Engineer: The target is the probable molybdenum cofactor guanylyltransferase from Roseivirga pacifica.

Target sequence: MAKPAGLILMGGKSTRMGTDKAFVKWQGDTFLERAIELTLSACSEFYLSVNAEQFKELSGNYPCIQDNYAETGPMGGILTALEATNKNLIVVAIDMPLMKVELLQQLLNVEEGNVRAYRGSESGFWHPLPSYWPSSSKNHLKRYVEQGEFGLQNFLSKNNATALPISDYQPFRNINSIKEL

Starting minibinder: MKIAGFSLKAAIPLLRILMRMRGLSEEDFEEAKKELKEFMKTEPDAKKDVPKTTKFIQKLVERAERRKKKRQ

Structure prediction before any mutation:
């Protein structure tokens, strides 16, 4: 029973802001430390998904995969990691410090070979992170990105991703500033 | 495609985080740290082979956890 690789998305909109957030402490641990702990609870290894500037800053110390598709948001990082590792992935966001191990484990317990993520039953909206990406999804995701289609919501909706229900939304909260704590 | 691996400078804090998560002591950490330093020094691809190095760190944590349970 081979565990997947973990991919931590380091944030996309502000390079300075994303790197700074990673080293902010929340309840004694940095966002990065919490994300690493979370991913290694379910994964055999982890990588940081980074842009070129972050690669220069972080690659001397941390396992990093530089995103080859920087203009595509999170999908580029996921595709790059699938290409680089040829492994199944659990993908997590750096800015969800309340995320729980059980929710990653539930992604692994699905026996289907599809991409899996959580979906709100009332809203119908996906919460695309955390998510599970089998290595076999690489070519389909690549075609999607190359056709100019973006957005994890749209991909999950159109590609028969397996939806897991959400009973508690608090683990999925993005924490983006100190005032939110 | 650019992929980077571990330095010892990053591997030691990772070991500390994982051991703290399991409730392991500073003594357990210092003992595991010695083994980690030796692994990183002697294993020819430790810095570049992320799965190998991660697996070794996790084995150190698991071994320390088993020793703790036997002491209890």

Analyst: The structures and binding effects here are all model predictions, so experiments might show something different.

Engineer: Would I3V, M40F and P51G strengthen the starting binder's grip on the target?

Analyst: Yes, predicted binding strengthens, so this mutant becomes the reference, the best design so far and the base for further swaps. On the binder's strand, the smaller Val3 keeps target Ile65 but loses target Ala84. In helix 3, Pro51 rested against target Glu45, whereas Gly51 only grazes it. Position 40, in helix 2, makes no lasting target contact either way. These contacts don't explain the gain.

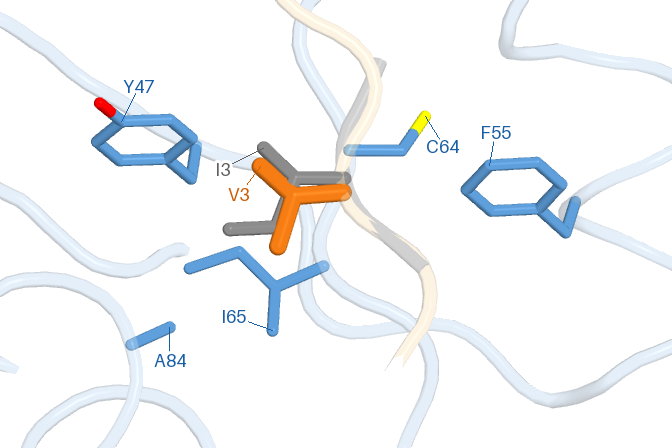
I3V near target Ile65 and Ala84, with the old side chain gray, the new one orange and target residues blue. The close-ups each come from a single predicted structure, whose polar contacts are dashed; the text goes by what most predictions agree on, which may be fewer bonds.

Engineer: True or false: the K2D, R20M, M21L mutant binds less tightly than the reference.

Analyst: True, far less tightly in the prediction, with no reliable placement on the target. Binder Lys2 lay against target Phe55 and Gln66, while Arg20 and Met21 in helix 1 met the target's acidic patch of Asp29, Glu33 and Glu37. Removing Arg20's positive charge there probably contributes.

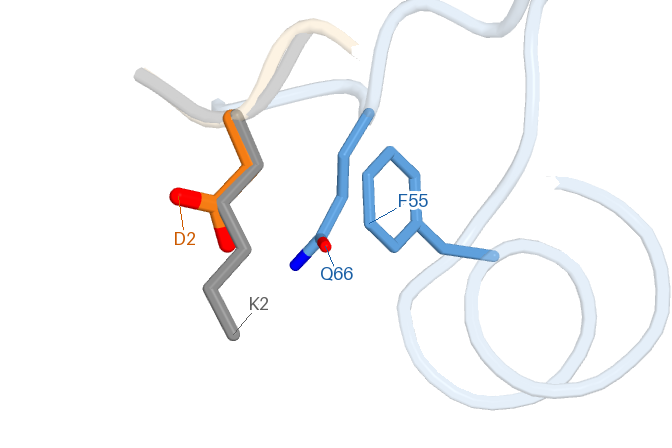
K2D with target Phe55 and Gln66.

Engineer: I'm thinking about K9Q for the binder. Worth it?

Analyst: Not for binding; no real change is expected, so Lys9 stays. Lysine and glutamine at this helix 1 position both merely brush target Gly60 and Asn61, suggesting that neither contributes much.

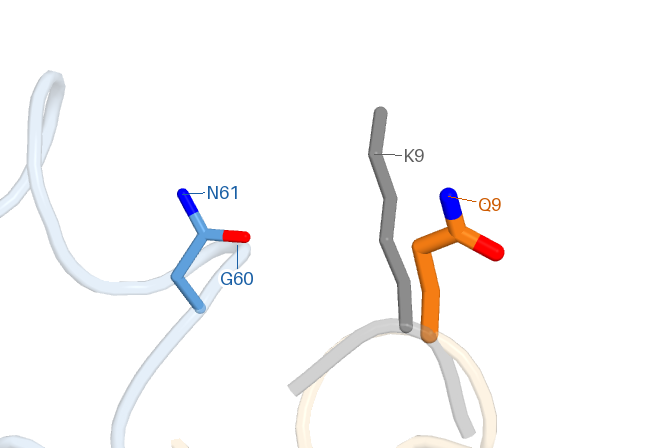
K9Q with target Gly60 and Asn61.

Engineer: What's the binding verdict on A4L, A10F and I17V?

Analyst: Unfavorable: much weaker predicted binding, and no dependable bound structure. Binder Ala4 sat against target Phe55 and Ser59, its backbone hydrogen-bonded to target Cys64. In helix 1, Ala10 met target Asn61 and Ile17 met target Glu33. Bulky replacements for the alanines may crowd a close fit, though no swap is isolated.

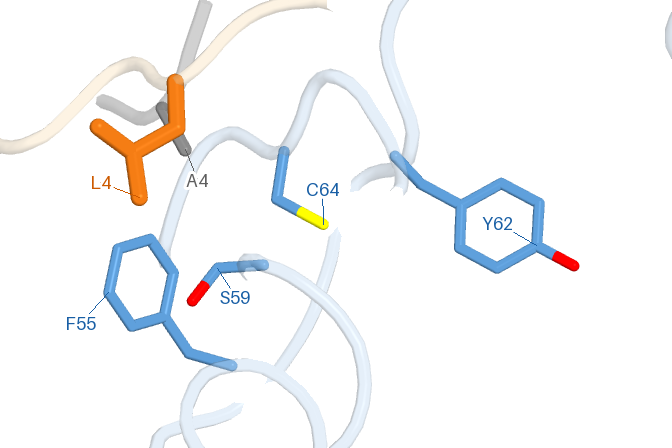
A4L with target Phe55, Ser59, Tyr62 and Cys64.

Engineer: Would R20K, M21Q and Q58D tighten the grip?

Analyst: No, the modelled grip weakens. Binder Arg20 formed salt bridges with target Asp29 and Glu33, but Lys20 reaches only Asp29. Gln21 hydrogen-bonds to target Glu37 while giving up methionine's wider coverage of that patch. In helix 3, Asp58 loses glutamine's faint contact with target Leu40. The new hydrogen bond apparently doesn't repay these losses.

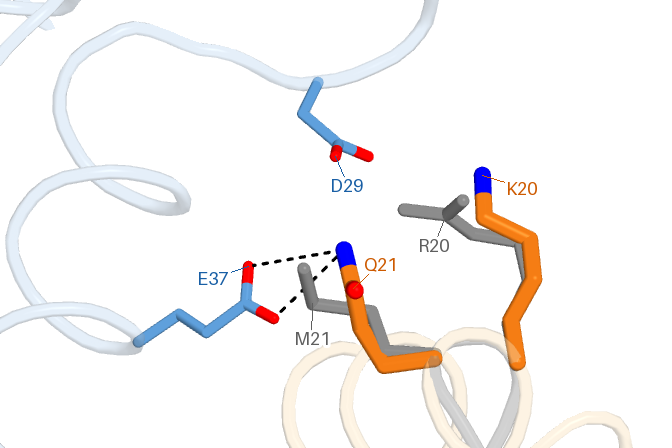
M21Q and R20K with target Asp29 and Glu37, the old binder laid onto the new pose.

Engineer: True or false: F6Y, Q58L and K70A together loosen binding.

Analyst: False; predicted binding is tighter, and this mutant becomes the reference. Binder Leu58 settles against target Leu40, which glutamine hardly reached. Tyr6, in the loop after the strand, rests on target Pro63 as phenylalanine did, and position 70 stays off the interface. Binder Leu18 also gains target Glu37, and binder Val50 gains target Pro63. The hydrophobic leucine pairing is a plausible cause, but the swaps share the credit.

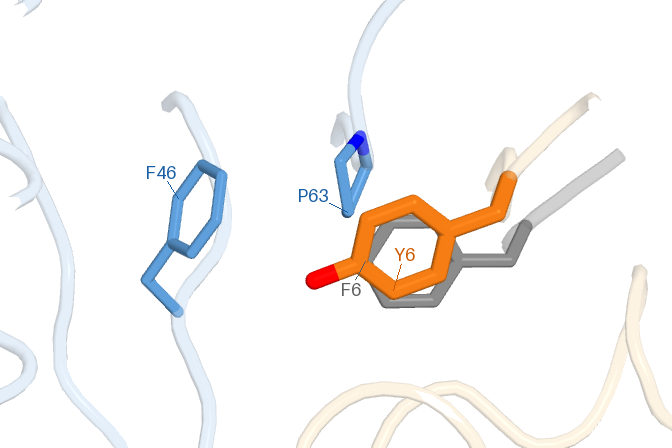
F6Y with target Phe46 and Pro63.

Engineer: Is R20T worth making?

Analyst: Probably not; binding is predicted to fall. Short, neutral threonine can't replace Arg20's salt bridges to target Asp29 and Glu33, and it finds no stable contact. Binder Thr54 also loses target Leu40. As a lone swap, this is good evidence that arginine's reach and charge matter here.

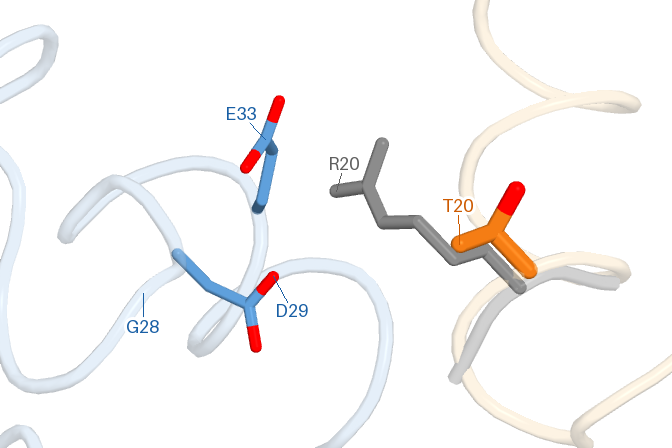
R20T with target Gly28, Asp29 and Glu33.

Engineer: What's the verdict on M21R, V50T and G51S?

Analyst: Unfavorable: weaker computed binding. Binder Arg21 forms salt bridges with target Asp29 and Glu37, but brings positive charge close to target Arg34, where methionine was neutral. Thr50 hydrogen-bonds to target Tyr47 yet loses valine's contact with target Pro63. Ser51 remains marginal, and binder Thr54 leaves target Leu40. Repulsion and lost packing may outweigh the new polar bonds.

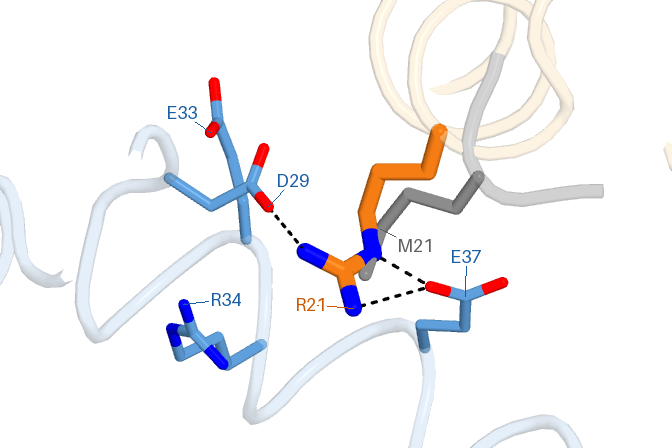
M21R with target Asp29, Glu33, Arg34 and Glu37.

Engineer: Would K2Y strengthen the binder's hold?

Analyst: No, it is predicted to weaken it. Like lysine, Tyr2 lies against target Phe55 and Gln66 and keeps the backbone hydrogen bond to Gln66. An aromatic ring beside phenylalanine sounds attractive, and the unchanged contacts leave the loss unexplained.

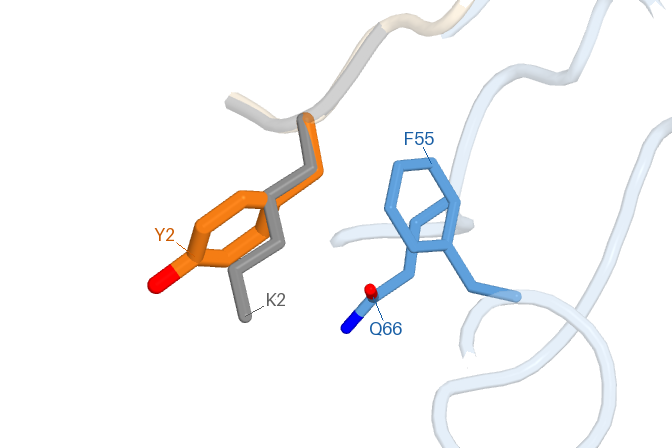
K2Y with target Phe55 and Gln66.

Engineer: True or false: K2Y combined with L18E and L58K binds less tightly than the reference.

Analyst: True; predicted binding drops sharply, and no convincing bound arrangement emerges. Binder Leu18 and Leu58 both covered target Leu40, with Leu18 also touching target Glu37. Beyond the cost of K2Y alone, charges probably suit that hydrophobic spot poorly, and Glu18 could repel the target's glutamate.

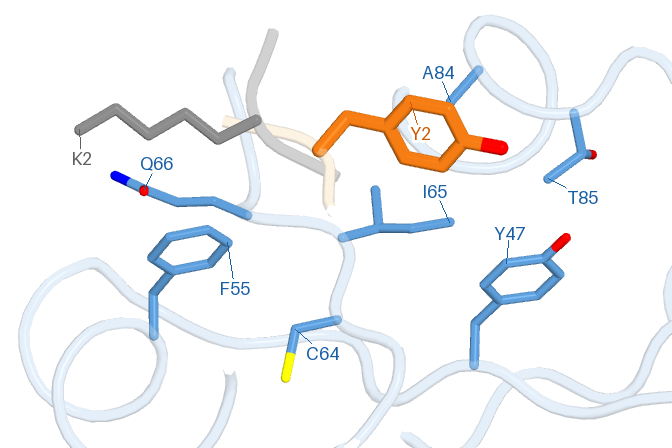
K2Y with target residues including Phe55, Ile65 and Gln66.

Engineer: How about K55R? Worth it?

Analyst: Not for binding, which is expected to stay about level, so Lys55 remains. Either positive side chain on helix 3 only skims target Ser44. Binder Met1 loses target Glu83 at no evident cost.

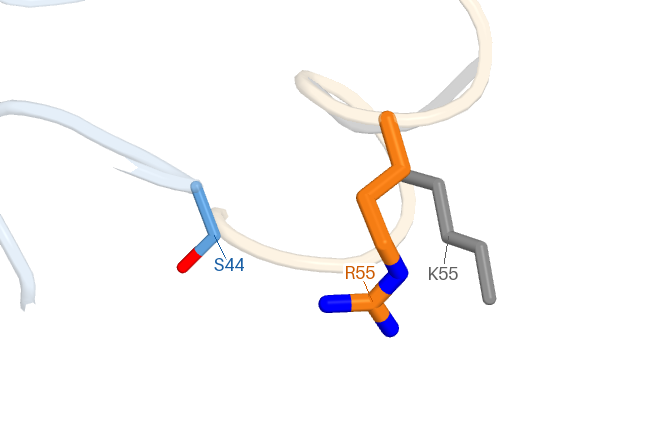
K55R with target Ser44.

Engineer: What's the binding verdict on V3E, A4V and I17T?

Analyst: Unfavorable: far weaker in the model. Binder Glu3 loses valine's contact with target Ile65. The backbone hydrogen bonds from binder position 4 to target Cys64 and from binder Lys2 to target Gln66 disappear, while Thr17 still meets target Glu33. The strand pairing seems to come apart, perhaps from charge at position 3, bulk at 4, or both.

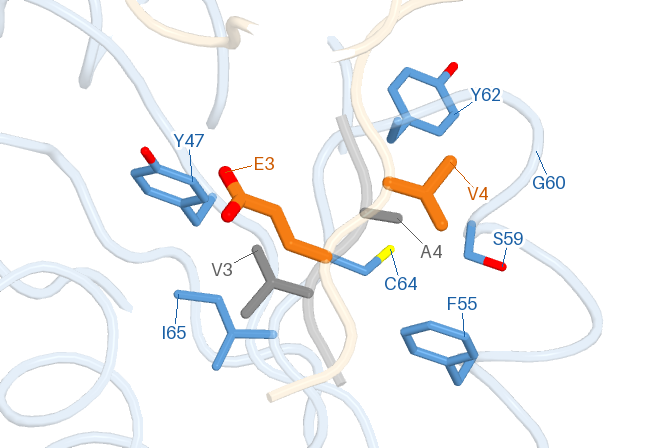
A4V and V3E with target Phe55, Ser59, Cys64 and Ile65.

Engineer: Would V3Y, S7N and V50M improve the grip?

Analyst: No, the predicted grip is much weaker. Binder Tyr3 keeps target Ile65 and adds a hydrogen bond to target Tyr47, and Met50 adds target Glu45. However, Asn7 loses serine's hydrogen bond to the backbone of target Gly60, and binder Leu18 and Thr54 lose target Glu37 and Leu40, respectively. The larger side chains may gain local contacts while unsettling the overall fit.

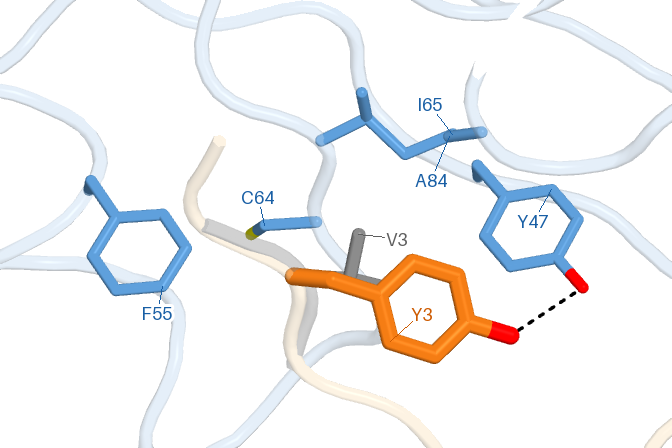
V3Y with target Tyr47 and Ile65.

Engineer: True or false: the P13L mutant binds less tightly than the reference.

Analyst: False; it is predicted to bind far more tightly and becomes the reference. Binder Pro13, in helix 1, had no lasting target contact, whereas Leu13 nestles against target Asn61 and Tyr62. Binder Met21 also regains target Glu33. Leucine likely fills unused space beside the aromatic ring. Replacing proline, which can't donate a backbone hydrogen bond, may also steady the helix.

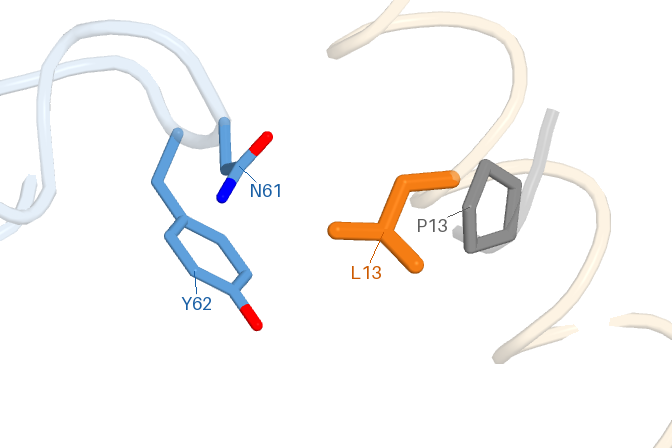
P13L with target Asn61 and Tyr62.

Engineer: I'm considering G5I, Y6R and L13I. Worth it?

Analyst: Probably not; a large fall in binding is predicted. In the binder's loop, Ile5 presses on target Pro63, which glycine only grazed, but Arg6 loses tyrosine's hold on it. Ile13 keeps target Asn61 and Tyr62. Binder Lys2 no longer rests against target Gln66, nor binder Leu18 against target Glu37. The loop may need glycine's flexibility or the ring at position 6.

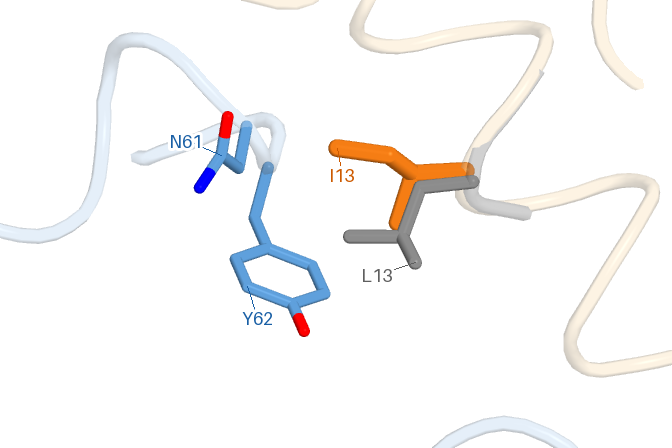
L13I with target Asn61 and Tyr62.

Engineer: What's the verdict on G51Y?

Analyst: Indifferent: no real change in computed binding, so Gly51 stays. Tyr51 lies against target Ser44 and Glu45, which glycine scarcely reached, but binder Thr54 loses target Ser44. The ring may simply trade one contact for another.

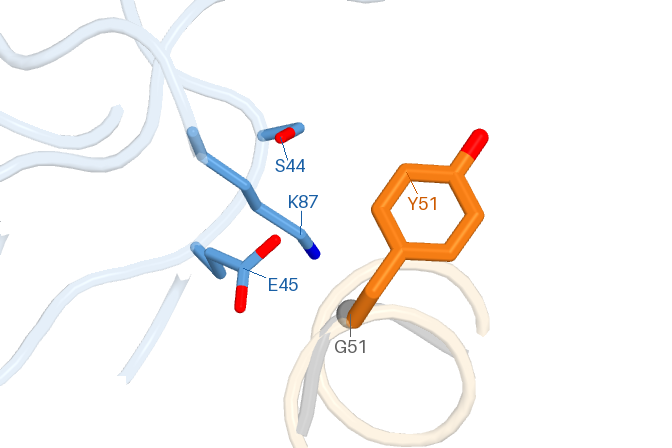
G51Y with target Ser44, Glu45 and Lys87.

Engineer: Would Y6V, L13F and L58R strengthen binding?

Analyst: No, modelled binding weakens greatly. Binder Val6 still meets target Pro63, but Phe13 loses target Tyr62. Arg58 leaves target Leu40 and hydrogen-bonds to the backbone of target Cys43, close to the like charge of target Lys3. Binder Leu18 and Thr54 also lose target Glu37 and Ser44, respectively. Lost hydrophobic contact and repulsion could both contribute.

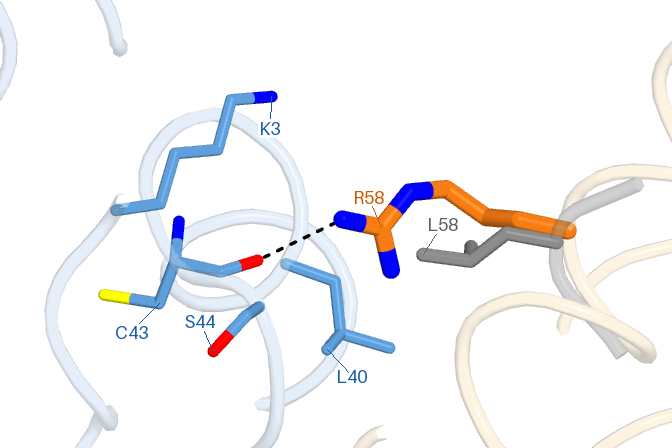
L58R with target Lys3, Leu40, Cys43 and Ser44.

Engineer: True or false: K9E loosens binding relative to the reference.

Analyst: False; predicted binding is roughly equal, and the swap isn't kept. Glu9 drops lysine's slight contact with target Gly60 and Asn61. With positive, neutral and negative side chains faring alike, this position appears to matter little.

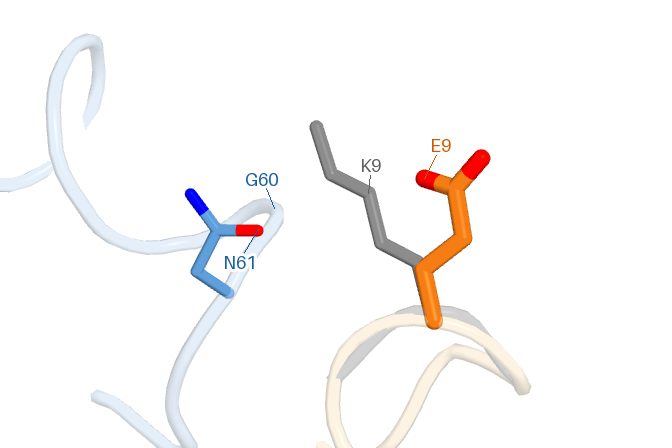
K9E with target Gly60 and Asn61.

Engineer: Which design is best overall?

Analyst: The one carrying I3V, F6Y, P13L, M40F, P51G, Q58L and K70A. It is predicted to bind far better than the start, with a confidently modelled interface.

Final sequence: MKVAGYSLKAAILLLRILMRMRGLSEEDFEEAKKELKEFFKTEPDAKKDVGKTTKFILKLVERAERRKKARQ

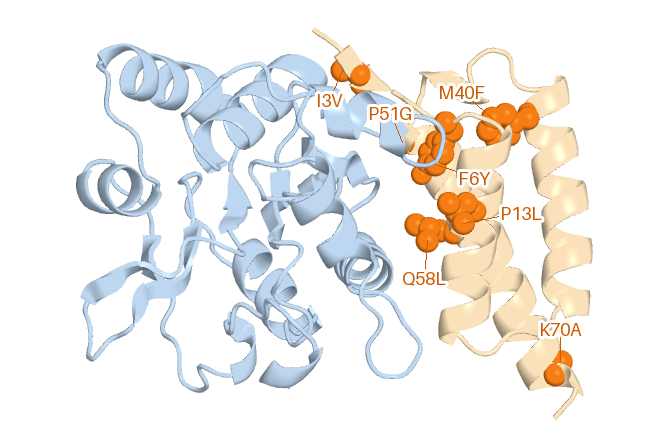
The final complex, with the target pale blue, the binder pale orange and side chains that differ from the start as orange spheres.

Engineer: So what does this target want from a binder?

Analyst: The predictions favor a binder strand whose backbone pairs with target Cys64 and Gln66, with lysine at 2, a compact hydrophobic residue at 3 and alanine at 4. In the following loop, they favor glycine at 5, an aromatic ring at 6 against target Pro63, and serine at 7 bonding to target Gly60.

On helix 1, the clearest preferences are leucine at 13 against target Asn61 and Tyr62, and arginine at 20 for target Asp29 and Glu33. Neutral, flexible Met21 on the binder suits the mixed charges around target Arg34, and binder Arg22 pairs with target Glu37. Binder Leu14, Leu18, Thr54 and Leu58 cover target Leu40, while binder Val50 meets target Tyr47 and Pro63. Binder positions 9, 51 and 55 look more tolerant.

The predictions disfavor tyrosine at 2, proline at 13 and threonine at 20. Less certainly, because those swaps came in groups, they disfavor bulk at 3, 4 and 10, charges facing target Ile65 or Leu40, and new polar bonds that come at the expense of close hydrophobic packing.